# Tuning a nanobody against methylthioribose-1-phosphate isomerase

The target is a bacterial protein annotated as methylthioribose-1-phosphate isomerase, and the chain used here may be a single domain of it. The site spans the end of a helix, neighbouring strands and several loops, mixing hydrophobic patches with charged side chains.

Target sequence: MLKTHLKIDRELCGEIVELKPGYAKVVQKTSPKMAADEEGLVHGGFTFGAADFVAMVAVNEPNVVLIAAEVKFKAPVKVGDEVVYEAKVLESEYPKAQVEVRAFVGEVEVMQGVFKTYVTLKHVFAVR

The starting binder is a 122-residue nanobody (VHH): AVQLQASGGGFVQPGGSLRLSCAASGFSVDDYVMGWFRQAPGKEREFVSAITYSGVFTYYADSVKGRFTISRDNSKNTVYLQMNSLRAEDTATYYCAASQNDLDDEDEYLYWGQGTQVTVSS

In silico complex, binder last:
Amino acid sequence: MLKTHLKIDRELCGEIVELKPGYAKVVQKTSPKMAADEEGLVHGGFTFGAADFVAMVAVNEPNVVLIAAEVKFKAPVKVGDEVVYEAKVLESEYPKAQVEVRAFVGEVEVMQGVFKTYVTLKHVFAVR
Amino acid sequence: AVQLQASGGGFVQPGGSLRLSCAASGFSVDDYVMGWFRQAPGKEREFVSAITYSGVFTYYADSVKGRFTISRDNSKNTVYLQMNSLRAEDTATYYCAASQNDLDDEDEYLYWGQGTQVTVSS
Repeated sequence: MLKTHLKIDRELCGEIVELKPGYAKVVQKTSPKMAADEEGLVHGGFTFGAADFVAMVAVNEPNVVLIAAEVKFKAPVKVGDEVVYEAKVLESEYPKAQVEVRAFVGEVEVMQGVFKTYVTLKHVFAVR
Repeated sequence: AVQLQASGGGFVQPGGSLRLSCAASGFSVDDYVMGWFRQAPGKEREFVSAITYSGVFTYYADSVKGRFTISRDNSKNTVYLQMNSLRAEDTATYYCAASQNDLDDEDEYLYWGQGTQVTVSS
């Protein structure tokens, strides 16, 4: 059961299609509001936002937050594409975990990244 | 009512193995930090191991690291402690417990099981 990011906008960040400890898969249906130009290029911020979401879901701790990311945008995404994000926890040592995210449109890898996460037992606002 | 039932204890020779089980009712084990503690006669209760809400993080006291493995089966609502390479100093009553706030501070654990005896002797 999902324990984090319950208020996320699933139309923007995607729908969870698989969830297990240390692993998640999300499908994002890209739409015109994500376009950067008249040709329908999806702005990289929306693919990053979905990748961040799937990384947090793979950790699935109530109070997980992102503290750093290193990403490569390998190919463009066009409005109407479905982007499949797969997240795998590579390393975890409380309070930190590293999550690899790979994103695909069909067989084409459009993004790859490593997301560094931090977890507290209380909400980050409660710990300042 | 909330209950935690620890089982699987017994007598074992040094170097042997046991697997403890902690079956929960009245709550889901993945909604809590689940922990194992132990108490030898005449000693204070001490932390052994914990597993977080998602199961992504596990913790161990230094004295058991590398020998004990905590795990969880959400479909059976049960937490396990696999104990390998047992030593005489592992002899104790083992308790499972549930917390929402901490990993290794017993004062932060809300629900406690009855305990199961582990005796390591030749």

Numbering runs sequentially along each chain, not by an antibody scheme. All structures are computed, and each outcome comes from comparing predicted interfaces rather than from measurement.

In the starting model, the binder's CDR2 lies across target residues V59 to P62 and S92 to A97. CDR1 offers D30 and D31 to target K3, while L103 in CDR3 rests against target Y94 and L121.

## 1. Positions 53, 56 and 103

The first candidate combines Y to S at position 53, V to I at position 56 and L to Y at position 103. Judged against the running best, which is the starting design, its predicted hold on the target is far looser.

Binder Y53 originally lies against target E61 and P62, and binder V56 against target V59. Serine removes a ring, while the other replacements add bulk at existing contacts. The variant has no reliable placement, so we cannot tell which change matters, and none is kept.

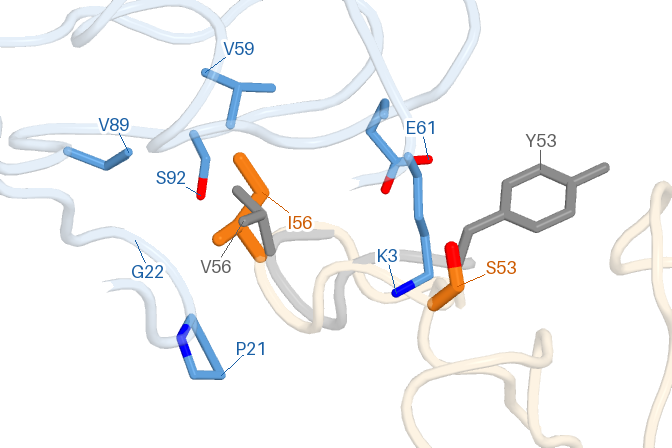
V to I at position 56 and Y to S at position 53, with old side chains gray, new ones orange, and target K3, P21, G22, V59, E61, V89 and S92 blue. Dashes in these pictures mark polar contacts in a single prediction; the text counts only contacts that most of the models share.

## 2. Positions 31, 59 and 101

Under D to L at position 31, Y to F at position 59 and N to S at position 101, predicted affinity goes down sharply.

Leucine cannot reproduce the salt bridge from binder D31 to target K3. Of the other original binder residues, Y59 has no consistent partner and N101 only grazes target L121. The lost charge is the most visible difference, but with three replacements and no trustworthy pose, it cannot be called the cause.

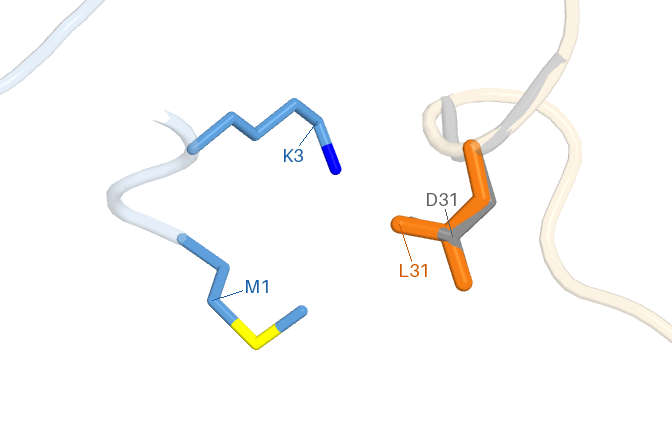
D to L at position 31, laid onto the earlier design's pose, with target M1 and K3.

## 3. Positions 54, 57 and 59

Introduce S to F at position 54, F to W at position 57 and Y to K at position 59, and what you get is a steep decline in predicted binding.

Binder S54 hydrogen-bonds to target E61 and the backbone of target V59. Binder F57 nestles among target E61, V119 and the stretch from S92 to A97. Enlarging both could crowd CDR2, and phenylalanine lacks serine's hydroxyl, though no dependable complex emerges to confirm this.

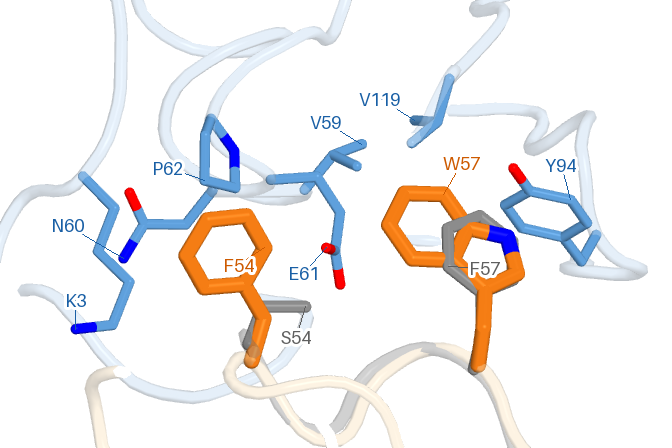
F to W at position 57 and S to F at position 54, overlaid on the earlier design's pose, with target K3, V59, N60, E61, P62, Y94 and V119.

## 4. Positions 31, 52 and 56

Once D to W at position 31, T to S at position 52 and V to M at position 56 are in place, the binder is predicted to bind much more loosely.

Binder T52 hydrogen-bonds to target E61, which serine could in principle also do. Tryptophan removes a charge facing target K3, and methionine puts a long, flexible chain where compact valine meets target V59. The new docking is too uncertain to separate these effects.

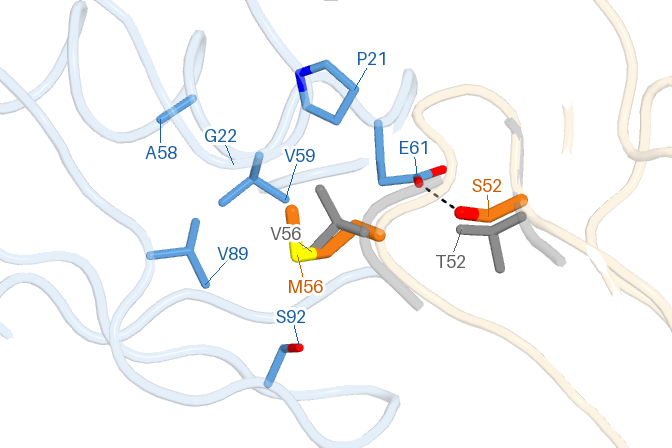
V to M at position 56 and T to S at position 52, with target P21, G22, A58, V59, E61, V89 and S92.

## 5. Position 103

After L to V at position 103 alone, the binder is expected to bind far more loosely.

Leucine reaches both Y94 and L121 on the target. Valine is a carbon shorter and may not supply enough contact in this particular design, although the model gives no firm arrangement to inspect. The starting design remains the running best.

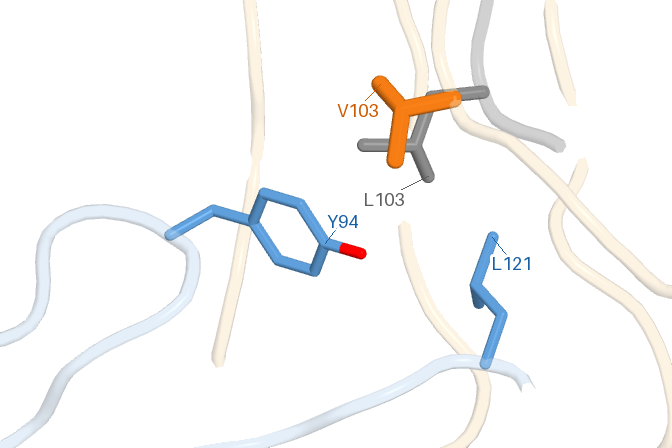
L to V at position 103, beside target Y94 and L121.

## 6. Position 56

Replacing V with H at position 56 strongly destabilizes the modelled complex.

Binder V56 leans on target V59 while its backbone hydrogen-bonds to target S92. With histidine, the binder finds no convincing position. A larger, more polar ring plausibly fits poorly against this hydrophobic spot and could displace the backbone too.

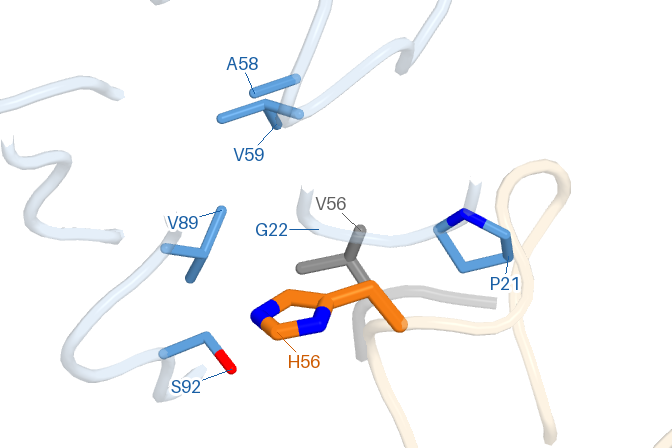
V to H at position 56, superimposed on the earlier design's pose, with target P21, G22, A58, V59, V89 and S92.

## 7. Positions 31, 33 and 101

This candidate carries D to N at position 31, V to I at position 33 and N to S at position 101. Against the running best, its computed hold is neither firmer nor looser.

Binder N31 gives up the salt bridge to target K3, which now touches binder Y53. Binder positions 33 and 101 only brush target L121, before and after. That salt bridge therefore looks dispensable, and its loss is an unlikely explanation for candidate 2. These replacements are not carried forward.

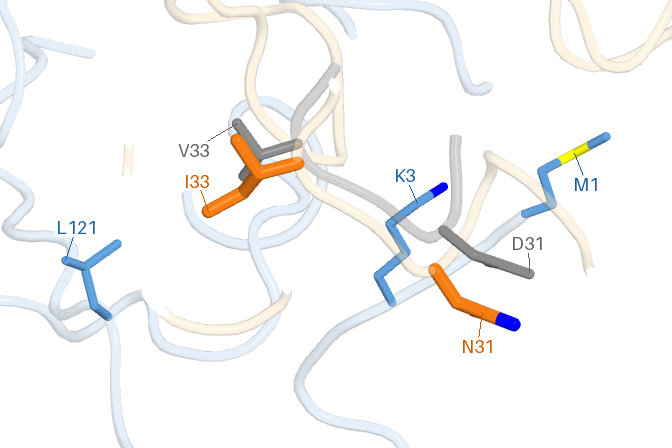
D to N at position 31 and V to I at position 33, with target M1, K3 and L121.

## 8. Position 56

Under V to Y at position 56, computed affinity falls a long way.

Tyrosine puts a large ring where valine sits against target V59, and again no pose can be trusted. Since histidine behaves similarly, the simplest inference is that there is little spare room here.

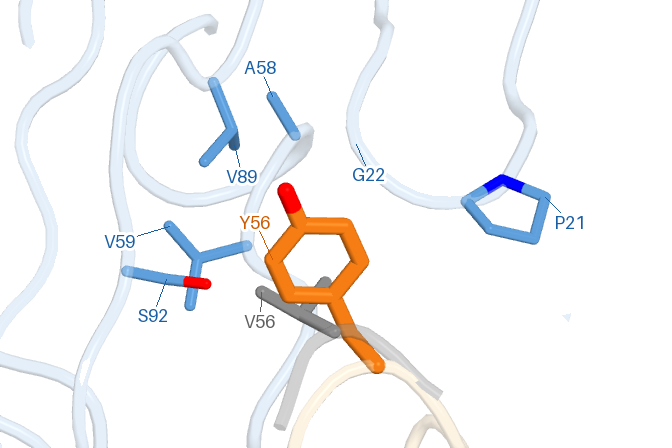
V to Y at position 56, among target P21, G22, A58, V59, V89 and S92.

## 9. Position 53

Introduce Y to R at position 53 and you get essentially no shift in predicted binding.

Tyrosine contacts target E61 and P62, whereas arginine contacts target K3 and P62. Its long aliphatic stem probably substitutes for part of the ring, but its charge finds no salt bridge with target E61. The running best keeps tyrosine.

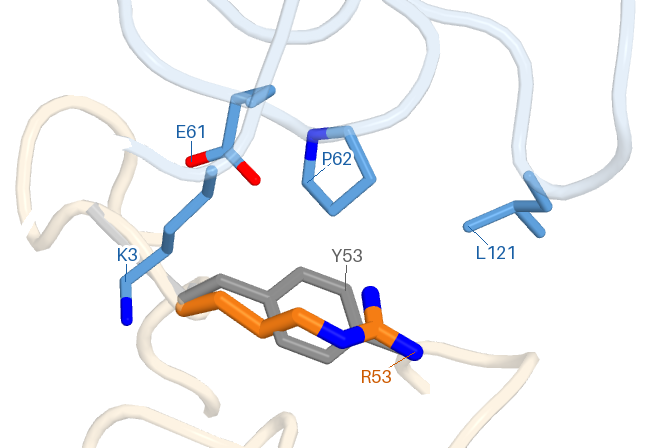
Y to R at position 53, with target K3, E61, P62 and L121.

## 10. Position 54

With S to L at position 54 in place, the modelled binder holds the target much more loosely.

Serine tucks against target N60 and E61, hydrogen-bonding to the latter and to the backbone of target V59. Leucine is bulkier, has no hydroxyl and leaves the docking unresolved. This suggests a need for a small polar residue, consistent with the phenylalanine in candidate 3.

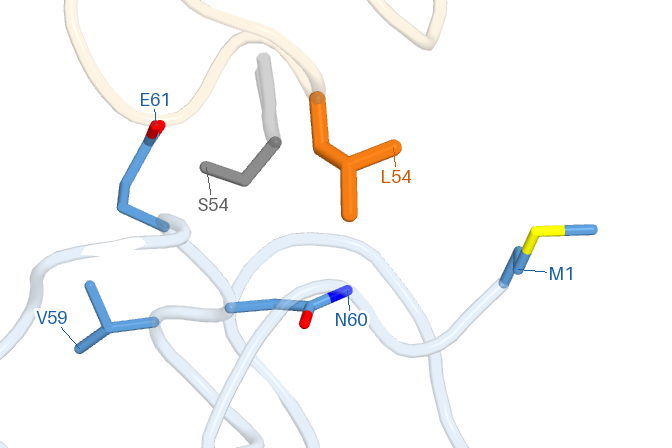
S to L at position 54, with target M1, V59, N60 and E61.

## 11. Positions 57, 101 and 103

After F to L at position 57, N to E at position 101 and L to V at position 103, the binder is predicted to bind tighter.

Binder L57 covers less than phenylalanine, retaining target Y94, P95 and V119. Binder V103 keeps target Y94 but releases L121, and binder E101 skims target L121 and K122. Elsewhere, binder V33 and Y53 settle against target L121, binder T52 meets target Y94, and binder D31 loses its salt bridge.

The smaller side chains may let the binder seat differently. Since V103 alone is harmful in candidate 5, context evidently matters, and no single replacement earns the credit. All three pass into the new running best.

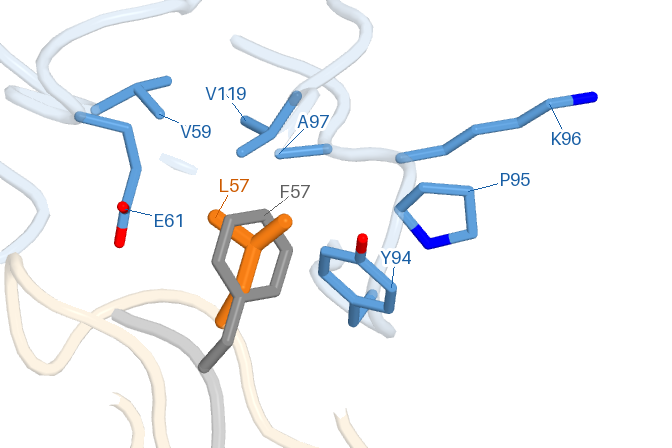
F to L at position 57, with target V59, E61, Y94, P95, K96, A97 and V119.

## 12. Positions 56, 101 and 103

Together, V to F at position 56, E to D at position 101 and V to L at position 103 greatly destabilize the predicted complex.

In the running best, binder V56 sits among target P21, V59 and V89, where a ring may well be too large. Aspartate also shortens the reach toward target K122, and leucine adds bulk beside target Y94. Without a credible pose these possibilities stay entangled, and the candidate is dropped.

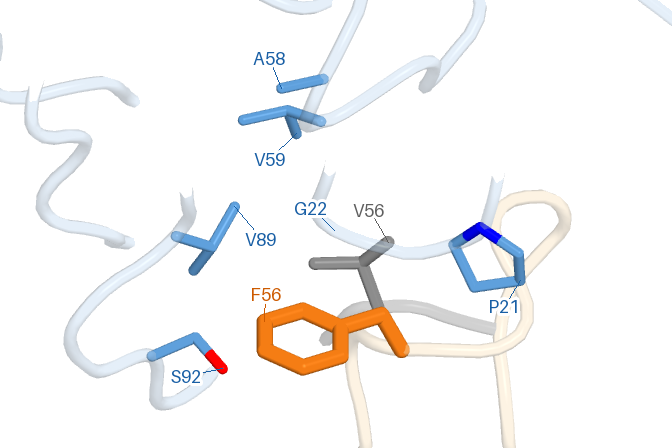
V to F at position 56, with target P21, G22, A58, V59, V89 and S92.

## 13. Position 31

With D to S at position 31, the predicted grip on the target is about as firm as that of the running best.

By now binder D31 makes only glancing contact with target K3, and serine has no lasting contact at all. There seems to be little to lose here, in agreement with candidate 7. Aspartate stays.

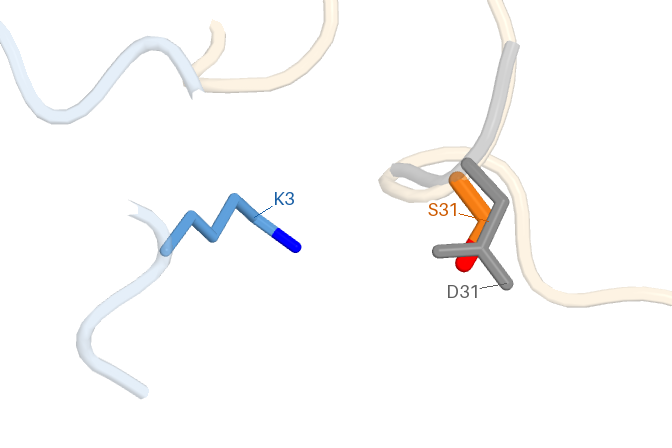
D to S at position 31, near target K3.

## 14. Position 29

Under V to F at position 29, predicted affinity goes up.

Neither side chain at this CDR1 position steadily contacts the target. Yet binder Y53 gains a hydrogen bond to the backbone of target L121, and binder L57 extends its contact to target K96 and A97. The effect is presumably indirect, perhaps through internal packing that adjusts the loops. F29 joins the running best.

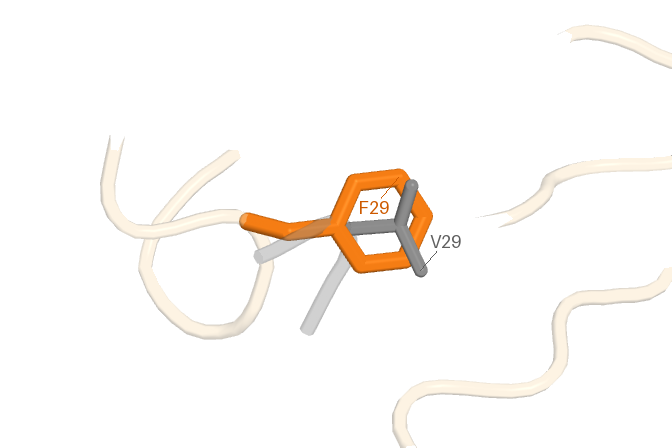
V to F at position 29, with no target residue close enough to be drawn.

## 15. Positions 57, 101 and 103

Introduce L to F at position 57, E to S at position 101 and V to L at position 103, and the result is a large decline in computed binding.

Binder E101 forms a salt bridge with target K122 in the running best, which serine cannot maintain. The other replacements restore the larger starting residues around target Y94. Lost charge, crowding or both could be responsible, as the variant cannot be placed with confidence. Nothing is retained.

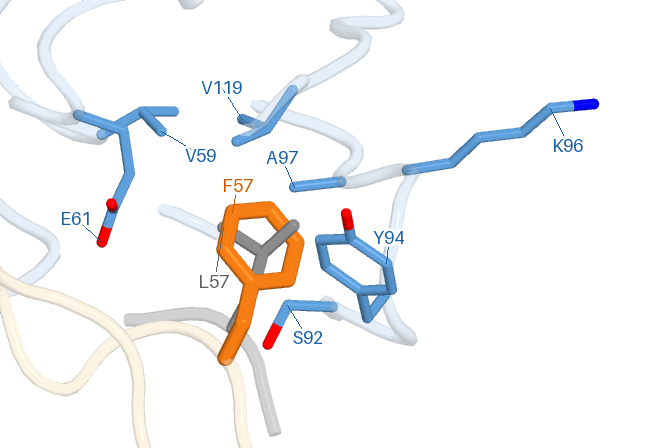
L to F at position 57, with target V59, E61, S92, Y94, K96, A97 and V119.

## 16. Position 103

Once V to L at position 103 is made on its own, the binder is predicted to bind far more loosely.

Leucine keeps target Y94 and regains target L121, but the hydrogen bond from binder Y53 to the backbone of that L121 disappears. The preference is the reverse of candidate 5. Leucine's reach may help when little else covers target L121, then interfere once binder V33 and Y53 engage it. Valine stays.

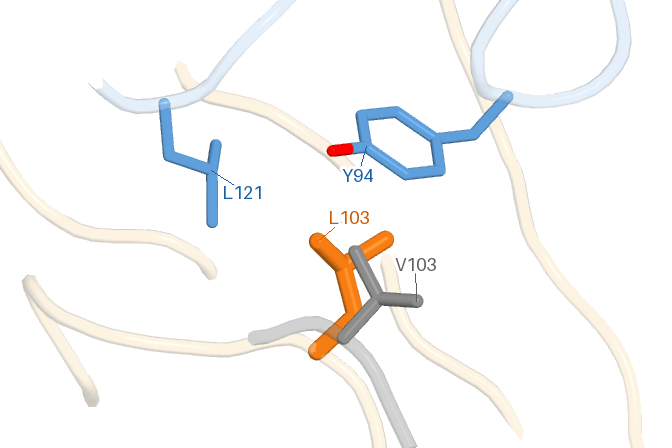
V to L at position 103, beside target Y94 and L121.

## The resulting design

The overall best is candidate 14: AVQLQASGGGFVQPGGSLRLSCAASGFSFDDYVMGWFRQAPGKEREFVSAITYSGVLTYYADSVKGRFTISRDNSKNTVYLQMNSLRAEDTATYYCAASQEDVDDEDEYLYWGQGTQVTVSS

It carries V to F at position 29, F to L at position 57, N to E at position 101 and L to V at position 103. Its predicted binding is far better than the starting design's, although confidence in the modelled interface is only moderate.

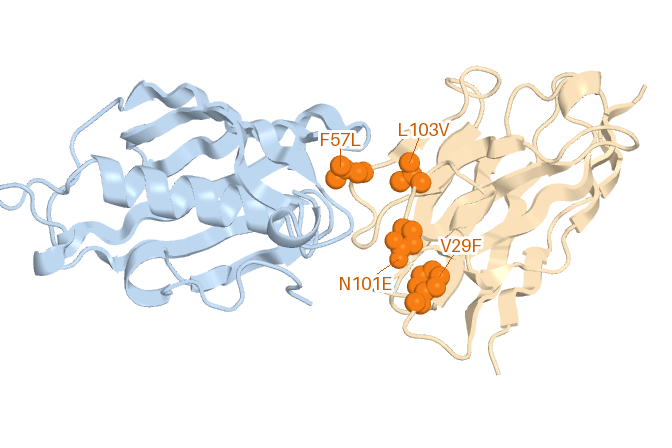
The whole final complex, with the target pale blue, the binder pale orange and the side chains that differ from the start as orange spheres.

## What this target wants from a binder

The predictions favor an interface built on CDR2. Binder T52, S54 and the backbone of Y53 hydrogen-bond to target E61, with a small hydroxyl-bearing side chain preferred at position 54. The Y53 ring lies by target P62 and L121, although arginine is tolerated there in the starting design. Binder position 56 favors compact valine against target P21, V59 and V89.

Around target Y94, the models favor modest aliphatic side chains, binder L57 and V103, which are best treated as a set with binder E101 facing target K122. Binder T58 adds a backbone hydrogen bond to target Y94, and further salt bridges join binder D30 to target K3 and binder framework K65 to target E93. Phenylalanine is favored at binder position 29 without direct contact, while position 31 does not appear to need its charge.

The predictions argue against bulky hydrophobic residues at binder position 54 and against enlarging position 56, most clearly with rings. They also disfavor returning to leucine at position 103 in the final design, even though it touches more of the target.